# Mutating an antibody Fv against a winged helix-turn-helix regulator

The target was a winged helix-turn-helix transcriptional regulator from Halobacteria, possibly just one domain of it. The site was mostly helical, mixing small nonpolar side chains with charged ones.

Target sequence: MNDGPEVAALAAVLEDDCARTILVATREDALSVSELADACGVSEPTVYRRLETLRERDLIEERTRFDADGHHHGVFTASVERVAFRIAADGVDVEIARRSSMADRFTDIVEGL

Starting Fv: VH: QVQLVQSGAEVKKPGSSVKVSCKASGGTFSKLDFSWVRQAPGQGLEWMGWIMVYYGVTNYAQKFQGRVIITADESSNTAYMELNSLKSEDTAVYYCAKEKMALFIDDDGTIEIFFDIWGQGTMVTVSS VL: DIVLTQTPLSLPVSLGDQASISCRSSQSLVEGFFNSGVHWYLQKPGQSPKLLIYKVSNRFSGVPDRFSGSGSGTDFTLKISRVEAEDLGVYFCSQLSSNEHWTFGAGTKLELK

Predicted starting complex, target first:
């Protein structure tokens, strides 16, 4: 039962518009930092700050995408499906429902190649 | 506890370059974020740029864009700041500082970023 | 970028005096995920800066309670209720802007009369 730093950290992250936009945009698509910056209407450094906080809480995964020239870059997918806050007898707790990696559950799809 | 130890003082000629090192001990280097801040004699603090080691991403103050290169070497746990095309106005103490991202839940439950640990500073003198 | 204007630039005091240092921002500092109000650093003679106050009013670990911060919007103040010799040095306010750039005030030198 955790109603201390973990609960407050998740609430603070989810309060942020850019962090929520990242999670929603990457729910079903793997997106680059430049694509996320466009979606959030912010700079790439700002996106990296959000990705840092999401990674620390295991809400985002990074993968490699190859372009047509064989160059590669990082893309991001949400690793969380649902965050639920519960008011329990001994405090507030949080439950996180996580998504399996696409590589773990489905035929692997190599995007960008 | 993370500690930051910087390279020694340097004397440089105008037009040359300097590369200051900042060796970190303690913590997990790949998860550290560093800023470089300089202070000309008798002047205030001037932020130059930061690096997120994990992503290898930098962000530079506009004044230094094109002249500063900030890097990190995970094999030596060392961050670097290189300043090119030195001028006498670049005479300063150069600090590395570690950013801390911390949650404070006492009053408002916010995530805060500040510099919690500073290196000892490196004096760079640019003179003919 | 946001400009922080500190006043006074020099503050001569006698030991035991109350001291007050102002930091004014060129734009309102709004709260948000990474929106921190001003932070205050003290640089003692011959030393690196050290954190005193973060996010307007929160004392960092080991900072005596004679230090207090206050303010909102564009106007922020650091107060020292009874100045001690170890408090002498230069005080800087700072903030992290939305483009992830740090800025500092020009500093206030607290010195003996």
């Amino acid at each position: 039962m955790n109603d201390g730093p973990e609960v407050a950290a998740l609430a603070a992250v989810l309060e942020d518009d850019c962090a929520r936009t990242i999670l929603v945009a990457t729910r079903e698509d793997a997106l680059s930092v430049s694509e996320l910056a466009d979606a959030c209407g912010v700079s790439e450094p700002t996106v990296y700050r959000r990705l840092e906080t999401l990674r620390e809480r295991d809400l985002i995964e990074e993968r490699t995408r190859f372009d047509a020239d064989g160059h590669h870059h990082g893309v991001f997918t949400a690793s969380v499906e649902r965050v639920a806050f519960r008011i329990a007898a001994d405090g507030v707790d949080v439950e996180i429902a996580r998504r399996s990696s696409m590589a773990d559950r489905f035929t692997d799809i190599v995007e960008g190649l | 506890q993370v500690q930051l130890v910087q390279s020694g003082a340097e004397v440089k000629k105008p037009g040359s370059s300097v590369k200051v090192s900042c060796k970190a001990s303690g913590g997990t280097f790949s998860k550290l974020d560093f800023s470089w801040v300089r202070q000309a004699p008798g002047q205030g603090l001037e932020w130059m740029g930061w690096i997120m080691v994990y992503y290898g991403v930098t962000n530079y103050a506009q004044k230094f864009q094109g002249r500063v290169i900030i890097t990190a070497d995970e094999s030596s746990n060392t961050a670097y700041m290189e300043l090119n095309s030195l001028k006498s106005e670049d005479t300063a103490v150069y600090y590395c500082a570690k950013e801390k991202m911390a949650l404070f839940i006492d009053d408002d439950g916010t995530i805060e970023i500040f510099f919690d640990i500073w290196g000892q500073g490196t004096m760079v003198t640019v003179s003919s | 970028d946001i400009v922080l204007t500190q006043t006074p630039l020099s503050l001569p005091v006698s030991l035991g005096d109350q001291a007050s240092i102002s930091c004014r921002s060129s734009q309102s500092l709004v709260e948000g995920f990474f929106n921190s109000g001003v932070h205050w650093y003290l640089q003692k003679p011959g030393q690196s800066p050290k954190l005193l106050i973060y996010k307007v009013s929160n004392r960092f670990s080991g900072v005596p309670d004679r230090f207090s911060g206050s303010g909102s919007g564009t106007d922020f103040t650091l107060k020292i209720s009874r100045v001690e010799a170890e408090d002498l040095g230069v005080y800087f306010c700072s903030q992290l802007s939305s483009n992830e750039h740090w800025t500092f005030g020009a500093g206030t030198k607290l010195e003996l009369k």

Nothing was measured in a laboratory: all structures and outcomes were computational predictions. Binder residues carry H: (heavy) or L: (light) and are numbered sequentially along each chain; unprefixed residues belong to the target. Each variant was compared with the parent sequence, the best design up to that point.

## L:F33A

With L:F33A, predicted binding was stronger, and this variant became the parent sequence. In CDR-L1, L:Phe33 had lain against Ala12, Val13, Asp16, Arg50 and Thr53. Alanine kept only Ala12 but made a backbone hydrogen bond to Glu15, while L:Phe34 reached Asp16 and H:Asp33 paired with Arg49. Removing the ring may have let the loop settle more comfortably.

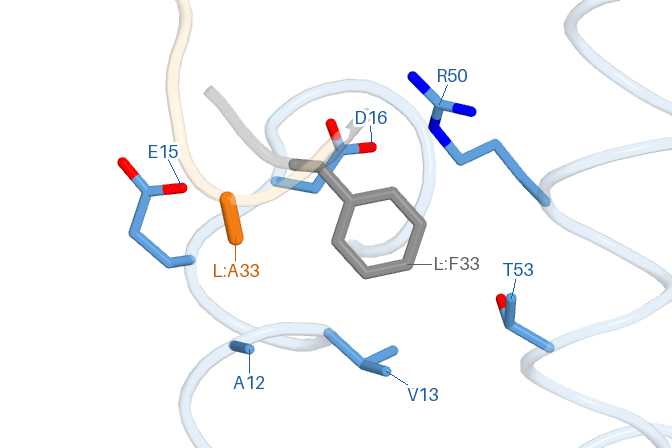
L:F33A near Ala12, Glu15 and Asp16, with the old side chain gray, the new one orange and target residues blue. Each close-up shows one of several predicted models, with close polar atoms joined by dashes; only those that persist from model to model count as bonds in the text.

## H:G109P

H:G109P left predicted binding about the same and was not kept. In CDR-H3, glycine had only grazed Ala8 and Ala12. Proline rested against Ala12, but L:Ala33 lost that residue and L:Phe34 lost Thr53, so gains and losses may have cancelled.

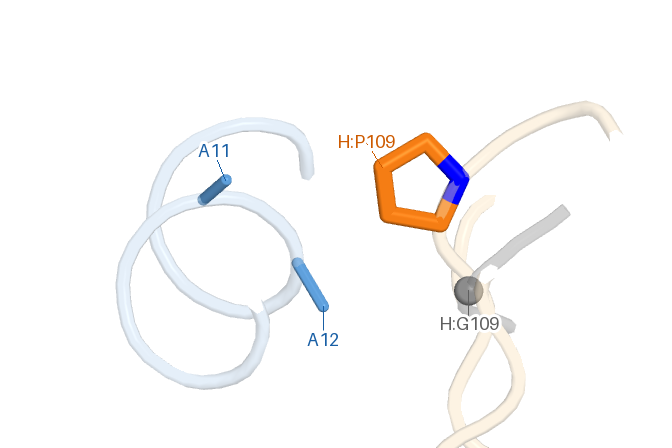
H:G109P beside Ala11 and Ala12, with the old binder overlaid on the new pose.

## H:W50Y

H:W50Y made no appreciable difference in silico and was set aside. The CDR-H2 tryptophan had covered Pro45, whereas tyrosine only brushed Pro45 and Arg49. New contacts between H:Tyr55 and Leu51 perhaps compensated for the smaller ring.

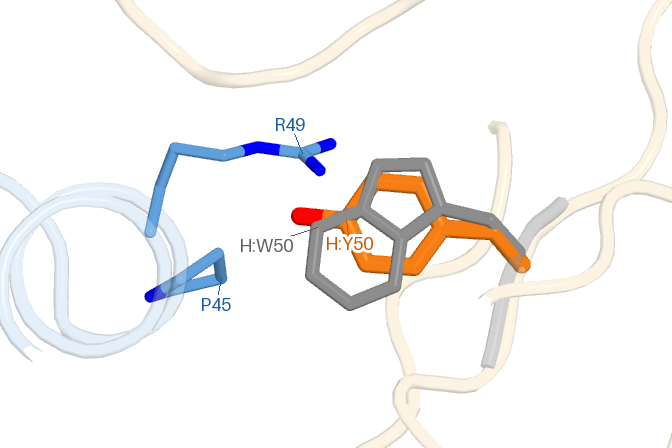
H:W50Y beside Pro45 and Arg49.

## H:Y54K

H:Y54K was expected to be a much weaker binder and was discarded. The CDR-H2 tyrosine had leaned against Arg55; with lysine, no reliable pose emerged. Replacing a ring with a positive charge beside an arginine plausibly exchanged packing for repulsion.

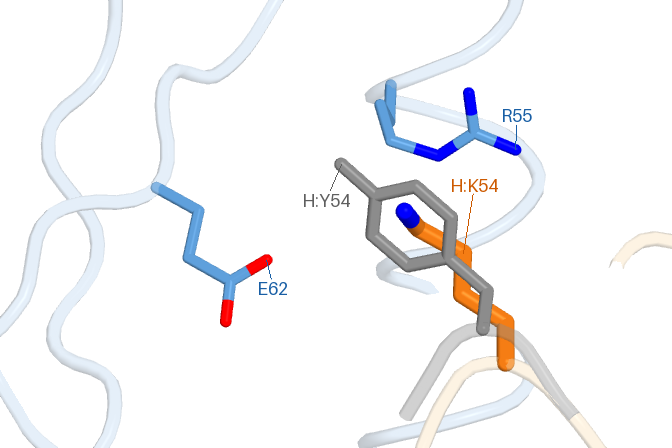
H:Y54K with Arg55 and Glu62.

## H:Y55D/H:V57W

H:Y55D/H:V57W underperformed badly in silico and was dropped. H:Tyr55 had contacted Tyr48, Glu52 and Phe76 and hydrogen-bonded to Arg55, while H:Val57 touched Tyr48. The variant could not be placed with confidence. Losing the ring or crowding Tyr48 with tryptophan could each have been responsible.

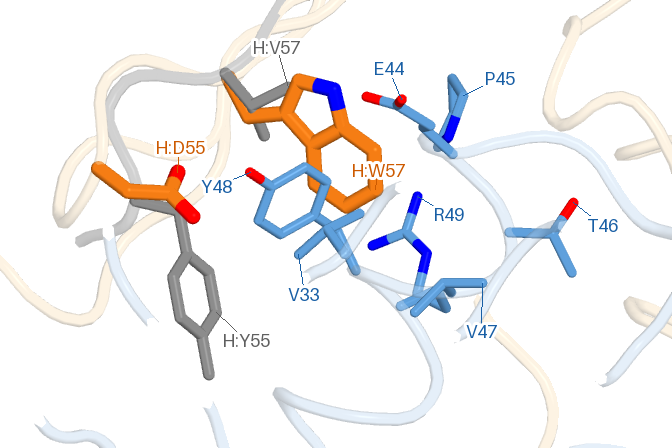
H:Y55D/H:V57W overlaid on the earlier design's pose, near Pro45, Tyr48 and Arg49.

## H:I113W

Predicted binding was essentially unchanged by H:I113W, so the parent sequence stayed. This CDR-H3 isoleucine had touched Arg49. Tryptophan added Thr53 and a hydrogen bond to Glu52, but the H:Asp33 salt bridge to Arg49 and the H:Tyr55 contact with Glu52 disappeared. The extra bulk apparently just redistributed the interactions.

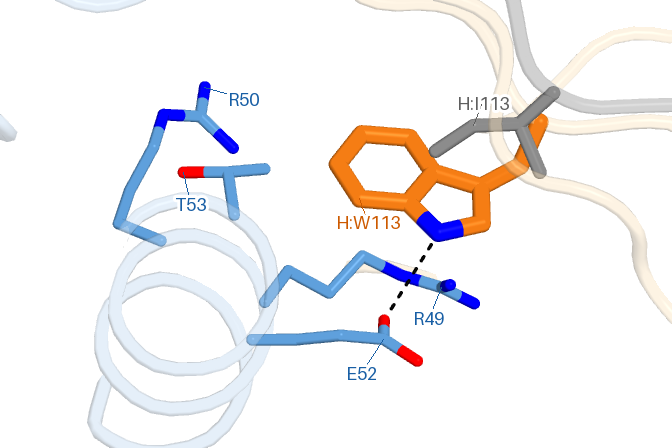
H:I113W among Arg49, Glu52 and Thr53.

## H:L103R

H:L103R gave weaker predicted binding and was not retained. In the parent sequence, this CDR-H3 leucine only skimmed Ala9. Arginine brought its positive charge close to Arg57, a likely source of repulsion, and H:Asp33 lost its salt bridge to Arg49.

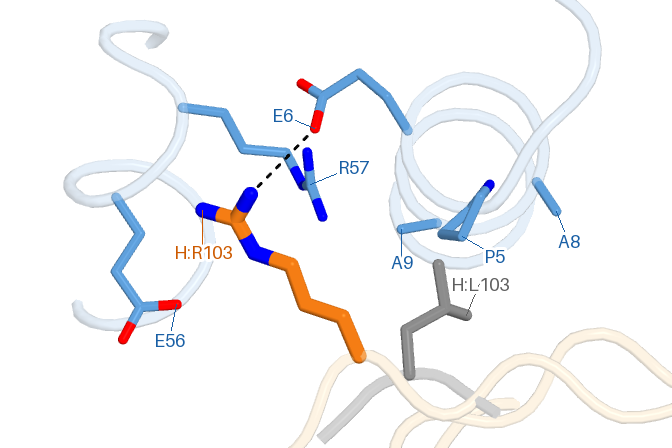
H:L103R near Ala8, Ala9 and Arg57.

## H:M101E/L:S98D

H:M101E/L:S98D outperformed the parent sequence in silico and replaced it. In CDR-H3, H:Met101 had lain against Glu52 and Thr53; glutamate hydrogen-bonded to Thr53, although it sat near the like charges of Glu52 and Glu56. In CDR-L3, L:Asp98 lost the serine's backbone hydrogen bond to Thr46. Arg49 gave up salt bridges to H:Asp33 and L:Glu100 but gained H:Trp50 packing and a backbone hydrogen bond with L:Asn99. These mixed changes did not clearly explain the gain, and neither mutation could be credited alone.

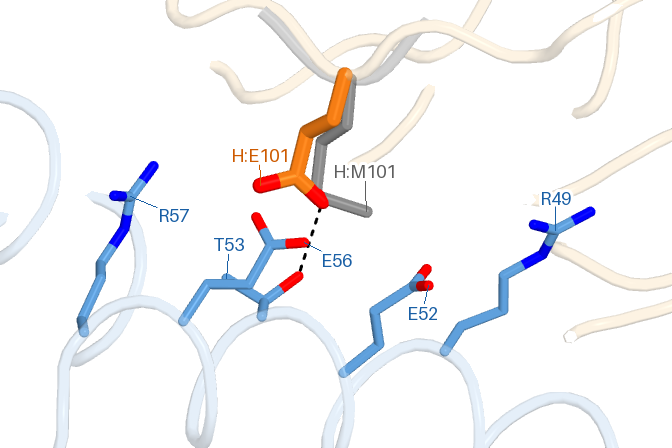
H:M101E near Glu52, Thr53 and Glu56.

## H:E101R/L:N99D

Predicted binding was far weaker for H:E101R/L:N99D, which was discarded. H:Arg101 formed salt bridges with Glu52 and Glu56 but no longer held Thr53. L:Asn99 had touched Thr46 and hydrogen-bonded to Arg49 and Arg50, whereas aspartate made only glancing contact with Ser43 and Thr46. The lost hydrogen bonds may have outweighed the new charge pairs.

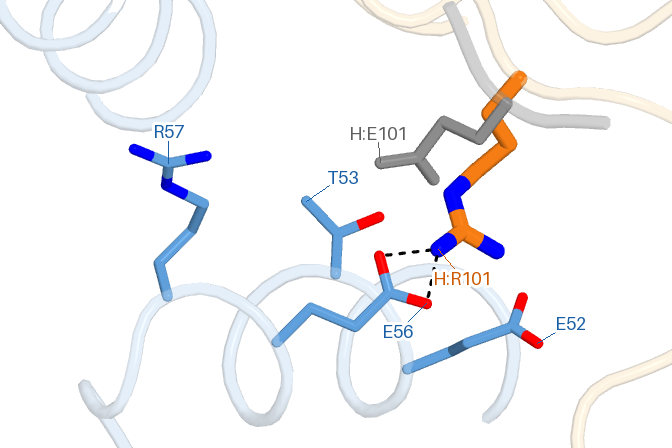
H:E101R with Glu52, Thr53 and Glu56.

## H:G109P

On the updated parent sequence, H:G109P was expected to be a stronger binder and was carried forward. Glycine had scarcely reached Ala12; proline now sat against Ala8, with no contacts lost elsewhere. Its nonpolar ring probably suited the alanine surface and may have stiffened the loop. Since the same mutation had been neutral earlier, its benefit seemed to depend on the surrounding sequence.

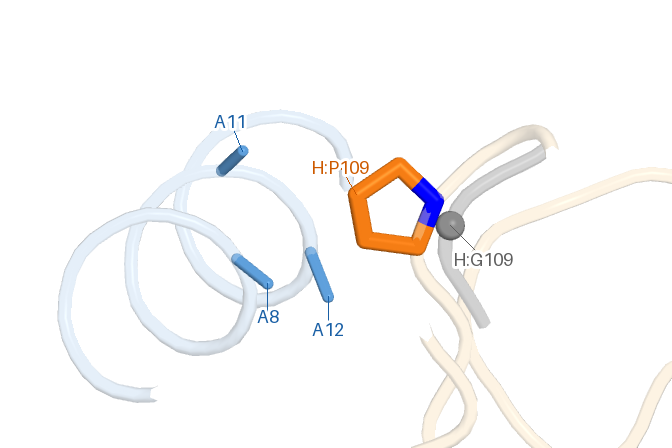
H:G109P beside Ala8, Ala11 and Ala12.

## H:Y55T/L:F34S

H:Y55T/L:F34S was predicted to bind much more weakly and was dropped. H:Tyr55 had engaged Tyr48, Leu51, Glu52, Arg55 and Phe76, but threonine made no lasting contact. L:Phe34 had covered Val13, Asp16, Arg50 and Thr53, while serine offered only a hydrogen bond to Asp16. Small polar groups probably could not replace these broad surfaces, though the two effects were not separated.

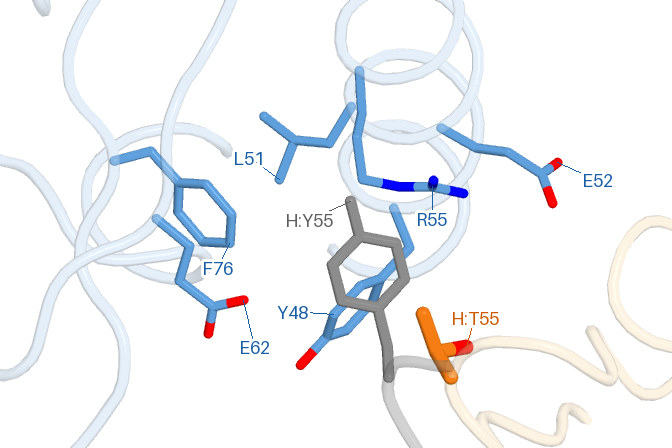
H:Y55T with Tyr48, Leu51, Arg55 and Phe76.

## H:E99D/H:L103D

H:E99D/H:L103D underperformed by a wide margin in silico and was not kept. In CDR-H3, H:Asp99 preserved the glutamate's salt bridge to Arg49. H:Leu103 had by now settled against Pro5, Ala8 and Ala9, whereas aspartate found no consistent partner, and H:Ile105 also lost Ala8. A charge facing this nonpolar patch was the likelier cause, although the shorter H:Asp99 could have contributed.

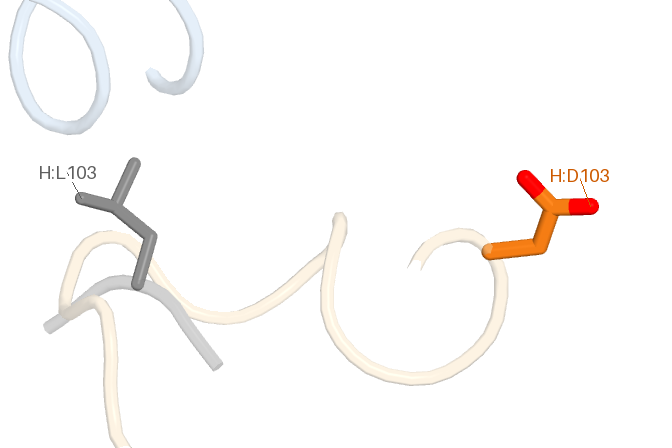
H:L103D, with the old binder overlaid on the new pose and no target residue near enough to draw.

## H:E101R/L:F34Y

H:E101R/L:F34Y was expected to be a weaker binder, and the parent sequence remained. H:Arg101 again traded Thr53 for salt bridges to Glu52 and Glu56. L:Tyr34 hydrogen-bonded to Thr53 and kept the phenylalanine's other contacts except Val13. Either the arginine or the more polar ring could have accounted for the decline.

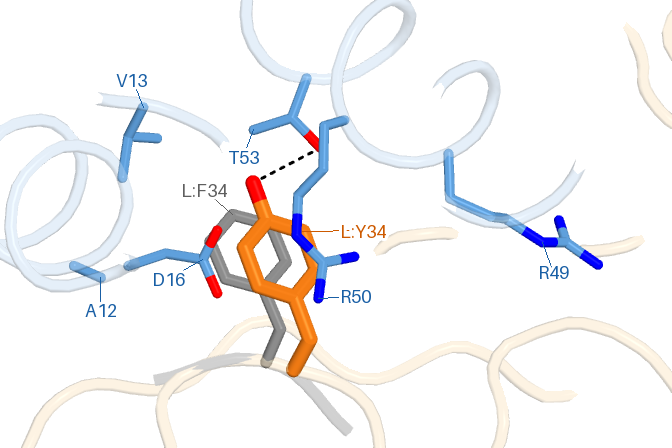
L:F34Y near Val13, Asp16, Arg50 and Thr53.

## H:Y54F/L:E100K

H:Y54F/L:E100K gave far weaker predicted binding and was discarded. H:Phe54 lay against Arg55 as tyrosine had. L:Lys100 kept Pro45 but lost the glutamate's hydrogen bond to Ser43, and L:Asn99 lost its bond to Arg50. Charge reversal near Arg49 and Arg50 was the more plausible cause, though it was not tested alone.

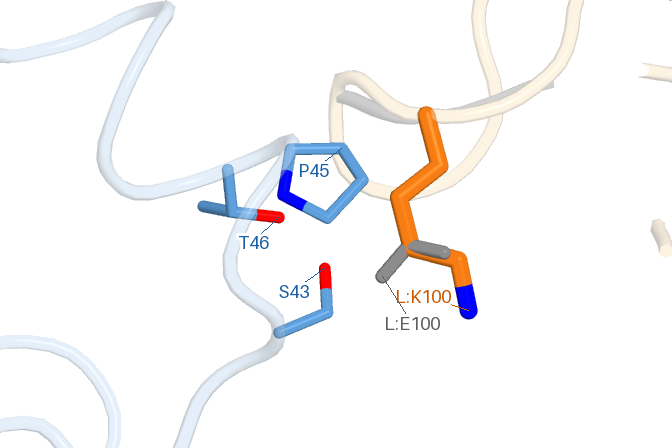
L:E100K beside Ser43, Pro45 and Thr46.

## The final design

The best design combined L:F33A, H:M101E/L:S98D and H:G109P. It far outperformed the starting Fv in silico, with a confidently modelled interface.

Final Fv: VH: QVQLVQSGAEVKKPGSSVKVSCKASGGTFSKLDFSWVRQAPGQGLEWMGWIMVYYGVTNYAQKFQGRVIITADESSNTAYMELNSLKSEDTAVYYCAKEKEALFIDDDPTIEIFFDIWGQGTMVTVSS VL: DIVLTQTPLSLPVSLGDQASISCRSSQSLVEGAFNSGVHWYLQKPGQSPKLLIYKVSNRFSGVPDRFSGSGSGTDFTLKISRVEAEDLGVYFCSQLSDNEHWTFGAGTKLELK

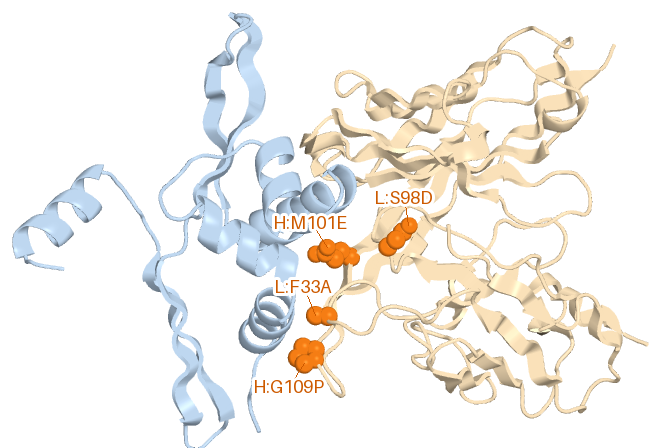
The final complex, with the target pale blue, the binder pale orange and the mutated side chains as orange spheres.

## What this target wants from a binder

The predictions favored aromatic rings at H:54 against Arg55, at H:55 among Tyr48, Leu51 and Phe76, and at L:34 across Val13 and Arg50. The evidence for the last two came only from paired mutations. Nonpolar H:Leu103 and H:Pro109 suited the patch around Ala8, and a small side chain suited L:33.

Around Arg49 and Arg50, the favored design kept an acid at H:99 and hydrogen bonding from L:Asn99, with L:Glu100 holding Ser43 and H:Glu101 holding Thr53. H:50 and H:113 tolerated a change in size without benefit.

The predictions argued against positive charge at H:54 or H:103 and, less directly, against lysine at L:100, aspartate at H:103 or L:99, and small polar replacements for the rings. Both variants with H:Arg101 underperformed in silico despite new salt bridges, so pairing charges was not enough to favor a design.